Researcher: The target is a Skp1-related protein from Caenorhabditis elegans: MSAPVSDAPAAQIFYKIISNDGVVTKMSEKAVQQSKTLSNLIENLGYTIENIETRDPIPVTNVNGKTMEKVAEWCEKHNADAIPEDNMNVLKTLTIPEWDQKFLKIEDEALFDLILASNFLDIKGLMYYGCKTVSNMAKGKTTAELREIFGINTDEQDAAEGGAVEVA

The starting nanobody is: DVQLVESGGGLVQPGGSLRLSCAASGDDFIIFWAGWYRQAPGKQRELVATIFPIGNIFYADSVKGRFTISRDNAKNTVYLQMNSLRPEDTAVYYCNAFVFLDDGVGSIYWGQGTLVTVSS

The two are predicted to dock like this:
Amino acid sequence: MSAPVSDAPAAQIFYKIISNDGVVTKMSEKAVQQSKTLSNLIENLGYTIENIETRDPIPVTNVNGKTMEKVAEWCEKHNADAIPEDNMNVLKTLTIPEWDQKFLKIEDEALFDLILASNFLDIKGLMYYGCKTVSNMAKGKTTAELREIFGINTDEQDAAEGGAVEVA
Amino acid sequence: DVQLVESGGGLVQPGGSLRLSCAASGDDFIIFWAGWYRQAPGKQRELVATIFPIGNIFYADSVKGRFTISRDNAKNTVYLQMNSLRPEDTAVYYCNAFVFLDDGVGSIYWGQGTLVTVSS
Repeated sequence: MSAPVSDAPAAQIFYKIISNDGVVTKMSEKAVQQSKTLSNLIENLGYTIENIETRDPIPVTNVNGKTMEKVAEWCEKHNADAIPEDNMNVLKTLTIPEWDQKFLKIEDEALFDLILASNFLDIKGLMYYGCKTVSNMAKGKTTAELREIFGINTDEQDAAEGGAVEVA
Repeated sequence: DVQLVESGGGLVQPGGSLRLSCAASGDDFIIFWAGWYRQAPGKQRELVATIFPIGNIFYADSVKGRFTISRDNAKNTVYLQMNSLRPEDTAVYYCNAFVFLDDGVGSIYWGQGTLVTVSS
């Protein structure tokens, strides 16, 4: 009979991802598993360990290279994490680990791009940590302050401020 | 808390247009990001479009150029203008949003969905 094979450690597979600006980012097989979108693309495109080095990069047409590199870094760090369940209340009890707090301490525009990318790529862990980071920025502030901070001004609010001047 | 209610679904012929609305209601809140998802019978739910405060919008490749997401912050309403509709756009369309309540408490809400049917 044949022995159980000592082929246990398949070499770490790296997939090439090409973003909408042509930047190529590498992600390990375990990192890709954090993204349901990427996992499905890889399966549907027929990537295998035998052909991966000769295959074209996997296109991600809605994410730029700077953001994709951040996505890849997060997914590599968290490549052994369980995928969180969908839960409307998850943000209420979520605690962001110290590494992730430092990782997400970036410019607001980059943070919003990262949250958007995590949503498209279905990377629930990153999306929840990103949304929680925004929640922590918002903590203790009024809705009027948040509108100003996030640039969410309204015609109704603008009209009340300008129109109310006629009253006073 | 906040309640999201979709409207504007219905039956339309191929090539037609529909405008979906997602009205958010509640006391003293803001919408940070909002989006539209759709689910056709027997298929997985898919992201259609997402809108952030100023500047950040995503469209799925399948709808780019035909659908437009927008928001009216004064009315706390998010819209999906759907043009050049095709039979494959037939689905239940769901709104979701990341919302901040008083004192900055953030939560994600989903609507109940509105059916869009595209057939002759």

How does it sit?

Modeller: Binder CDR1 meets the target's T143–F150 stretch, CDR2 covers the F112–F120 helix, and CDR3 lies against target L91 and C131–A138. Numbering is sequential along each chain, not by an antibody scheme. All structures and binding effects here are computed, and none is measured.

Researcher: The first round is F98L/F100D. Binder F98 touches target L91, C131 and V134, and F100 the V134–F150 patch. Up, down or flat?

Modeller: Predicted sharply down, with no reliable pose. Losing both rings while bringing charge to a greasy patch may be too much.

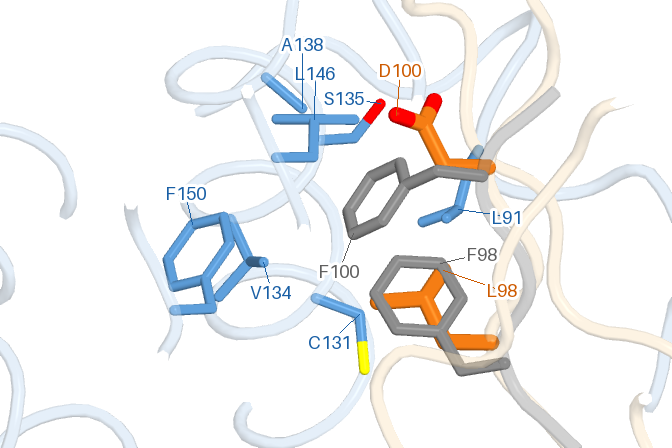
F98L/F100D near target L91, C131, V134 and F150, with old side chains gray, new ones orange and target residues blue. Only one of the repeated predictions is pictured each time, with dashes for its possible hydrogen bonds; the text counts only contacts that most of the models share.

Researcher: Should N56S/F98Q go into affinity maturation? Besides F98's contacts, it affects N56's hydrogen bond to target D113 and packing on L116.

Modeller: Optional; predicted binding hardly changes. S56 grazes L116, while Q98 hydrogen-bonds to target S135 and the C131 backbone, perhaps compensating. The start remains the parent, our running best.

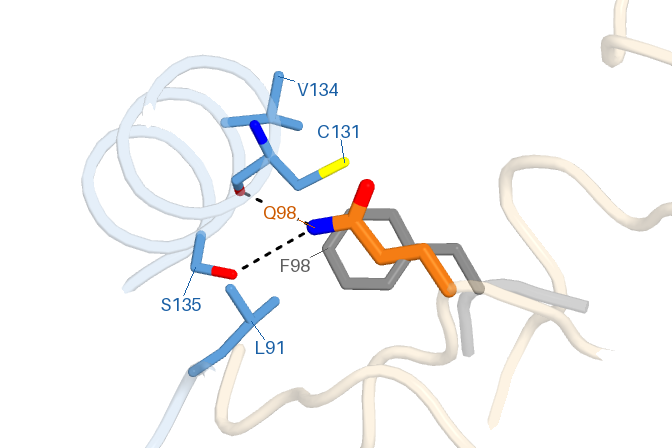
F98Q with target L91, C131, V134 and S135.

Researcher: What is the impact of I54R/I108F? I54 rests on target G151, and I108 on L91.

Modeller: Predicted binding strength increases, and this becomes the parent. R54 hydrogen-bonds to the target backbone at I149 and F150, and F108 spreads over M88, V90, L91, M127, Y128 and C131. A ring plausibly suits that broad hydrophobic surface, though either mutation could be responsible.

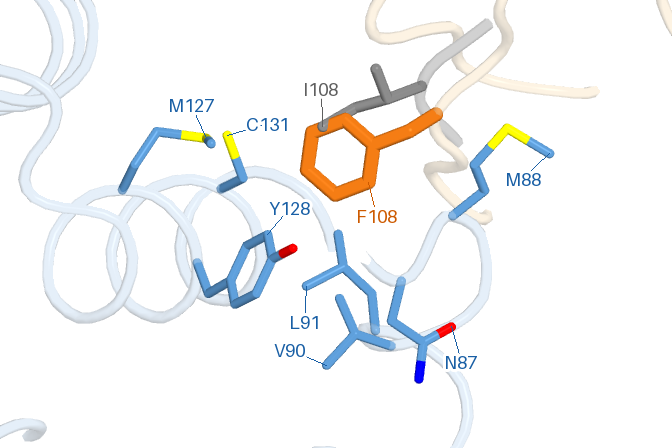
I108F with target M88, L91, M127 and Y128.

Researcher: Does T50V/N56G/G106V strengthen or weaken binding? T50 touches target L116 and hydrogen-bonds to N119, N56 bonds to D113, and G106's backbone to S135.

Modeller: It is predicted to weaken it greatly. V106 rests on S135, but all those hydrogen bonds go and the pose shifts, perhaps because they help position the loops.

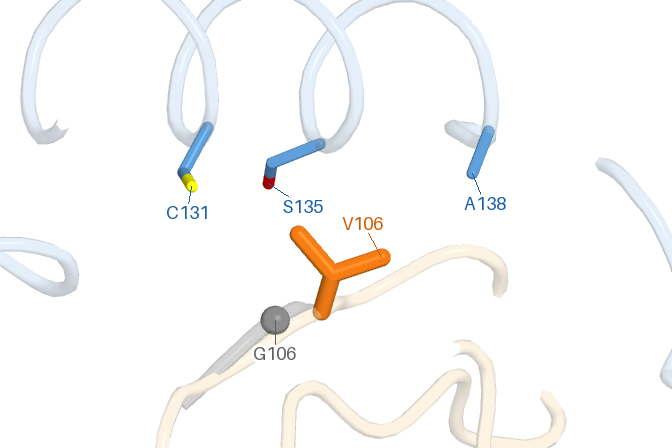
G106V with target C131, S135 and A138.

Researcher: T50R/D103N changes T50, against target L116 and N119, and D103, which brushes K139 and G140. Which way does binding go?

Modeller: Far down, in the prediction. N103 makes a backbone bond with target G140, but R50 only skims N119 and M127, and the binder moves. Arginine may be too long here.

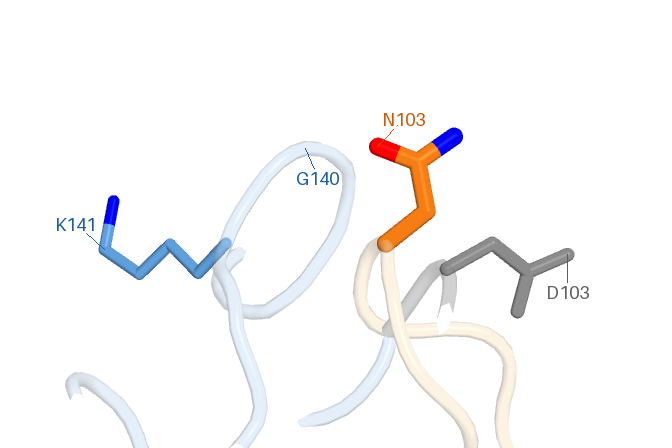
D103N with target G140 and K141, the old binder overlaid on the new pose.

Researcher: Is V105Y/G106L worth including? V105 grazes target S135, where G106's backbone bonds.

Modeller: No; it seems to undermine predicted binding severely. Y105 reaches target L91 and K92, and L106 reaches C131 and V134, but binder D28 leaves target T143. Added CDR3 bulk may displace CDR1.

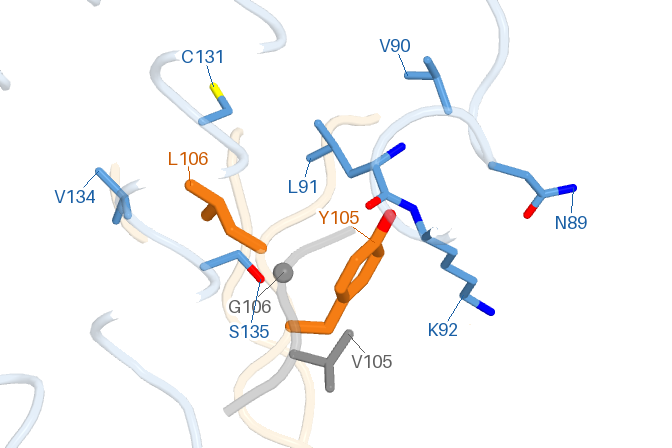
V105Y/G106L with target L91, K92, C131 and S135.

Researcher: What does I30K/F32L/F100V do? I30 lies on target T143, L146 and R147, F32 on F112, V134 and F150, and F100 on the V134–F150 patch.

Modeller: Computed binding strength drops steeply, and the pose changes. L32 keeps only F150 and V100 only A138, while K30 approaches the positive R147. Repulsion and thinner packing probably both hurt.

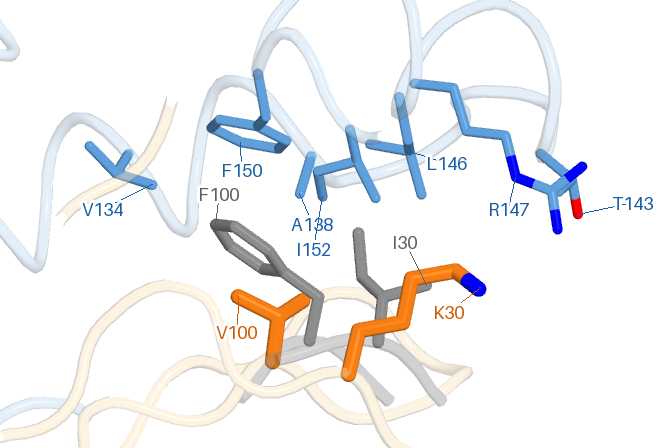
I30K/F100V with target A138, L146, R147 and F150.

Researcher: Stronger or weaker with R54V/G104E/G106Y? R54 holds the target's I149–F150 backbone, G104 skims S135 and A138–K141, and G106 bonds to S135.

Modeller: Much weaker, as modelled. V54 meets target F112 instead, and E104 finds no lasting partner. Y106 reaches L91 and K92 as binder F108 loses L91, M127 and Y128, suggesting the rings compete for space.

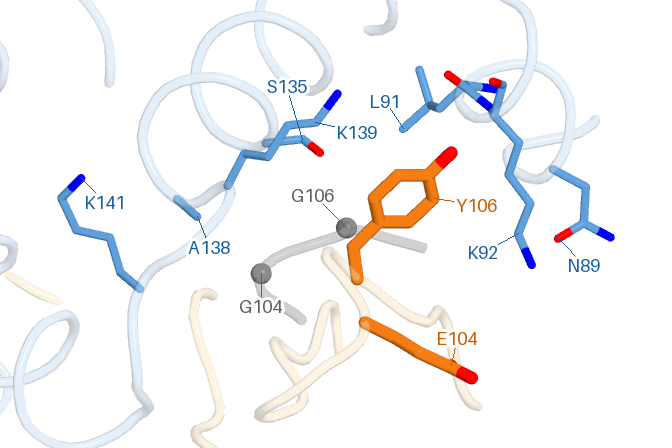
G104E/G106Y with target L91, K92, S135 and K139.

Researcher: Up, down or flat for F52I/R54K/F108A? F52 covers target I115 and L116, R54 bonds to I149 and F150, and F108 spans the M88–C131 surface.

Modeller: Predicted flat, so the parent stays. A108 keeps only M88, but I52, K54 and binder P53 all pick up target F112. Extra CDR2 packing may offset the lost ring.

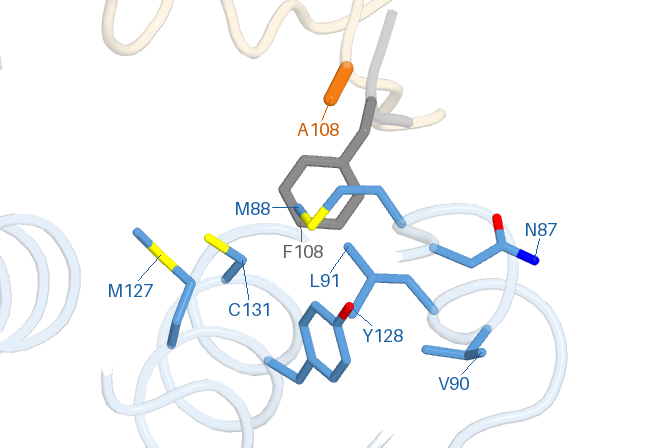
F108A with target M88, L91, M127 and Y128.

Researcher: Should we adopt I30R/F98L/F100I? I30 touches target T143, L146 and R147, F98 touches L91 and C131, and F100 the V134–F150 patch.

Modeller: No; expected binding suffers badly. L98 keeps only C131, R30 and I100 make glancing contact, and the pose shifts. Like lysine, arginine at binder position 30 accompanies loss of D28's bond to target T143, so positive charge there is suspect.

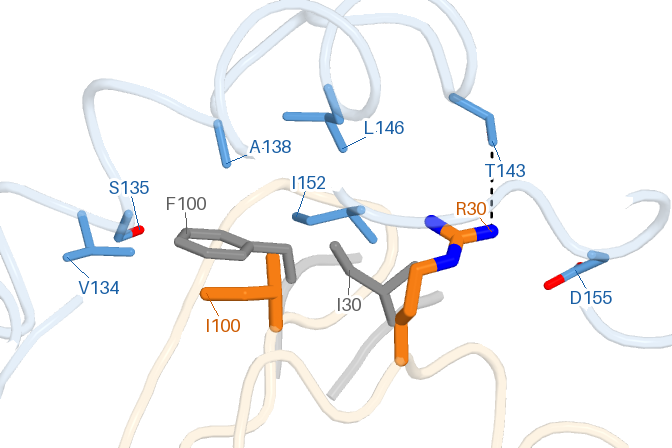
I30R/F100I with target V134, A138, T143 and L146.

Researcher: And the impact of F100Y/Y109N? F100 contacts target V134, S135, A138, L146 and F150, while Y109 brushes M88.

Modeller: Predicted binding strength decreases. N109 still brushes M88. Y100 hydrogen-bonds to the C131 and S135 backbone but gives up A138 and L146, so its hydroxyl may draw the ring off useful packing.

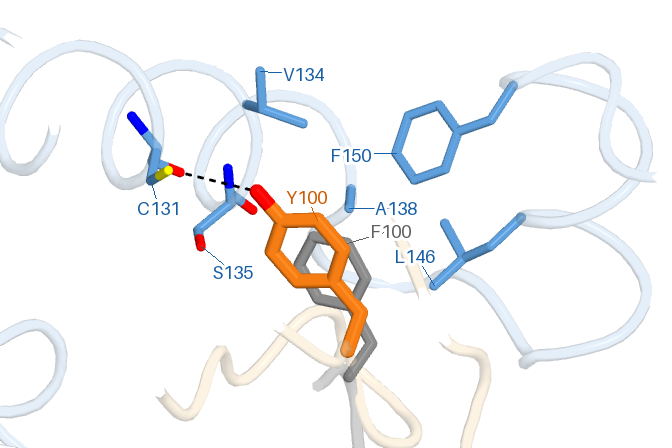
F100Y with target C131, S135, A138 and L146.

Researcher: Does F32Y/F58Y/F108V strengthen or weaken it? F32 meets target F112, V134 and F150, F58 meets N62 and F120, and F108 the M88–C131 surface.

Modeller: It is predicted to weaken it markedly. Y32 retains only F150, Y58 only F120, and V108 hardly reaches M88 and L91. Since alanine at 108 is tolerated in another combination, that ring's loss may not be the main cause.

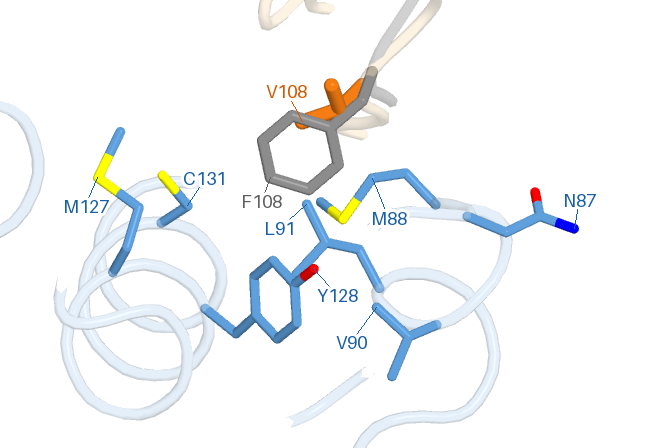
F108V with target M88, L91, M127 and Y128.

Researcher: Which way for P53L/F100E/S107E? P53 touches target I152, F100 the V134–F150 patch, and S107 grazes K92.

Modeller: Down, by the prediction. L53 adds target F112 and F150, and E107 engages N89 and the K92 backbone. But E100 keeps only A138, and binder D28 loses target T143. Glutamate probably suits that nonpolar patch poorly.

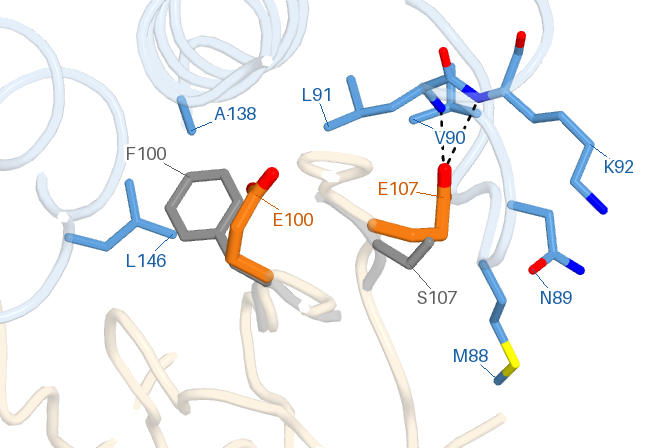
F100E/S107E with target N89, K92, A138 and L146.

Researcher: Does D28I/F98Y belong in the design? D28 hydrogen-bonds to target T143, and F98 rests on L91 and C131.

Modeller: No; it seems to reduce predicted binding. Y98 keeps both partners and adds a bond to the C131 backbone, while I28 has no stable contact. The missing T143 bond is a plausible cause.

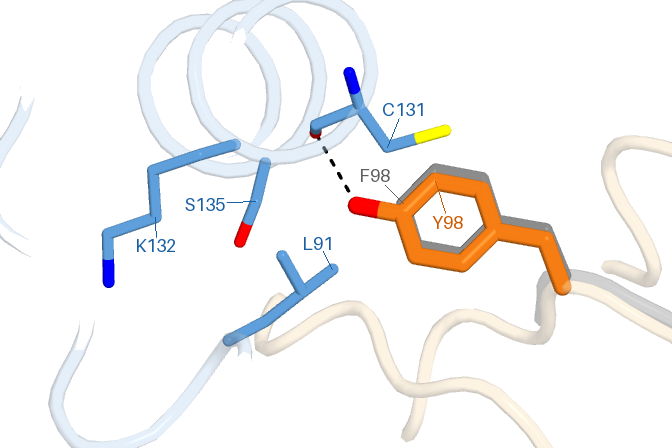
F98Y with target L91, C131 and S135.

Researcher: How does F58W/V105T/G106L affect binding? F58 touches target N62 and F120, V105 grazes S135, and G106 bonds to it.

Modeller: Modelled binding strength falls heavily. W58 loses F120, and T105 still grazes S135. L106 keeps the bond and adds C131, but the pose moves and binder F108 leaves target L91. Crowding at 106 again seems likely.

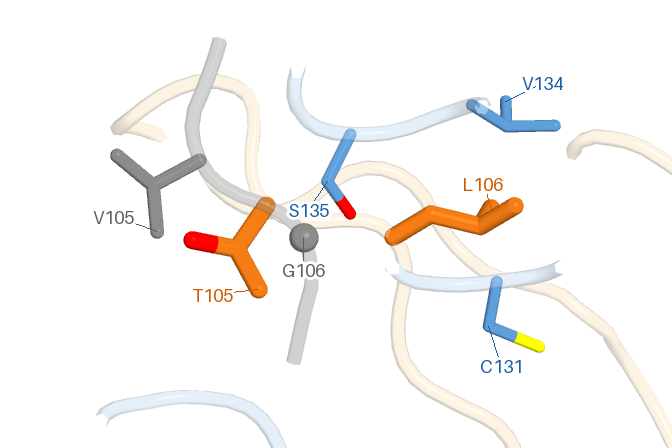
V105T/G106L with target C131, V134 and S135.

Researcher: Stronger or weaker with I57T/F100I/S107Q? I57 touches target A168, F100 the V134–F150 patch, and S107 grazes K92.

Modeller: Predicted stronger, making this the parent. T57 has no regular partner, I100 sits on A138 and F150, and Q107 hydrogen-bonds to target N89 and the M88 backbone. Binder I30 also gains target F150 and I152. These additions may explain the gain, since F100I fares badly alongside I30R/F98L.

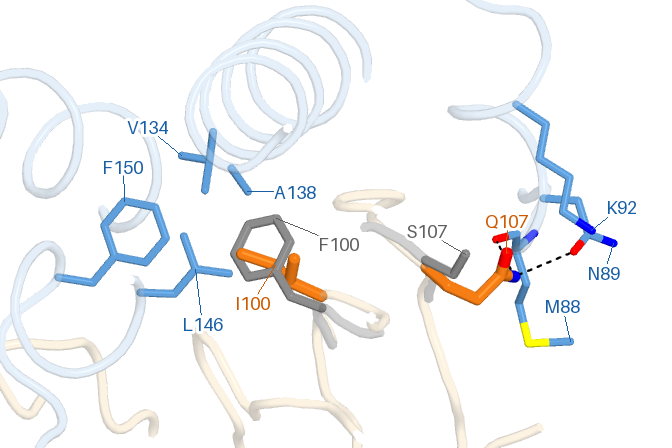
F100I/S107Q with target M88, N89, A138 and F150.

Researcher: Up, down or flat for F32R/T50M? F32 lies on target F112, V134 and F150, and T50 on L116.

Modeller: Predicted far down. M50 keeps L116 and R32 forms a salt bridge with target E109, but V134 is lost and the pose shifts. The new charge pair apparently cannot make up for disturbed hydrophobic packing.

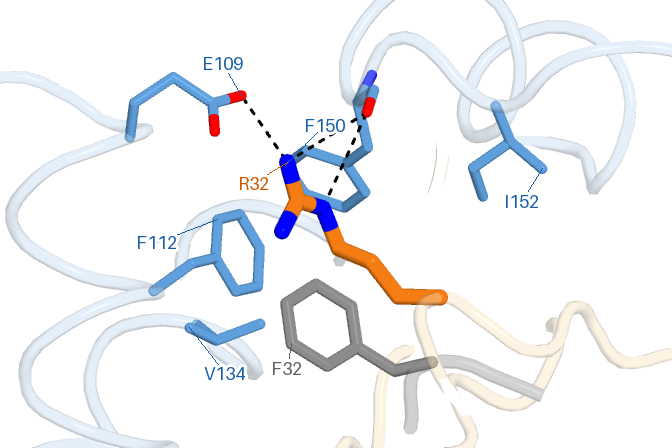
F32R with target E109, F112, V134 and F150.

Researcher: Which design is best overall?

Modeller: The one carrying I54R/I57T/F100I/S107Q/I108F, with a confident modelled interface and far better predicted binding than the start: DVQLVESGGGLVQPGGSLRLSCAASGDDFIIFWAGWYRQAPGKQRELVATIFPRGNTFYADSVKGRFTISRDNAKNTVYLQMNSLRPEDTAVYYCNAFVILDDGVGQFYWGQGTLVTVSS

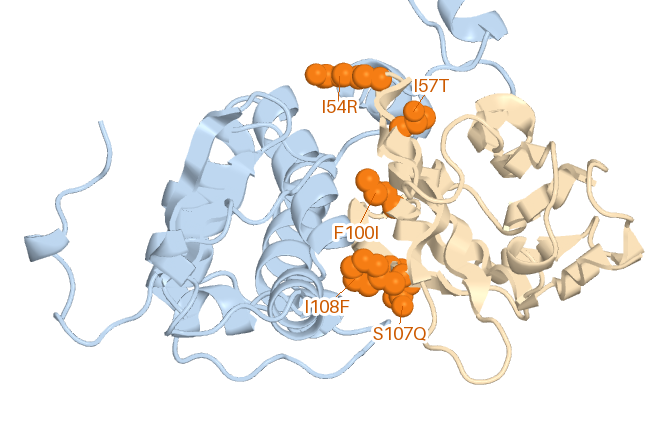
The final complex, with the target pale blue, the binder pale orange and side chains that differ from the start as orange spheres.

Researcher: What does this target want from a binder?

Modeller: The predictions favor hydrophobic cover over target F112, V134, L146 and F150, from binder I30, F32, P53 and isoleucine or phenylalanine at 100. Binder F52 covers target I115 and L116, while F98 and F108 cover L91 and C131, although some combinations tolerate replacing these rings. Polar partners are favored around the edges: binder D28 for target T143, R54 for the I149 backbone, and Q107 for M88 and N89.

They also favor keeping binder F32, T50 and G106, as every replacement comes with a large predicted loss. Avoid positive charge at binder position 30, acids at 100 and bulk at 106. The mutations all come in groups, so these single-position preferences remain inferences.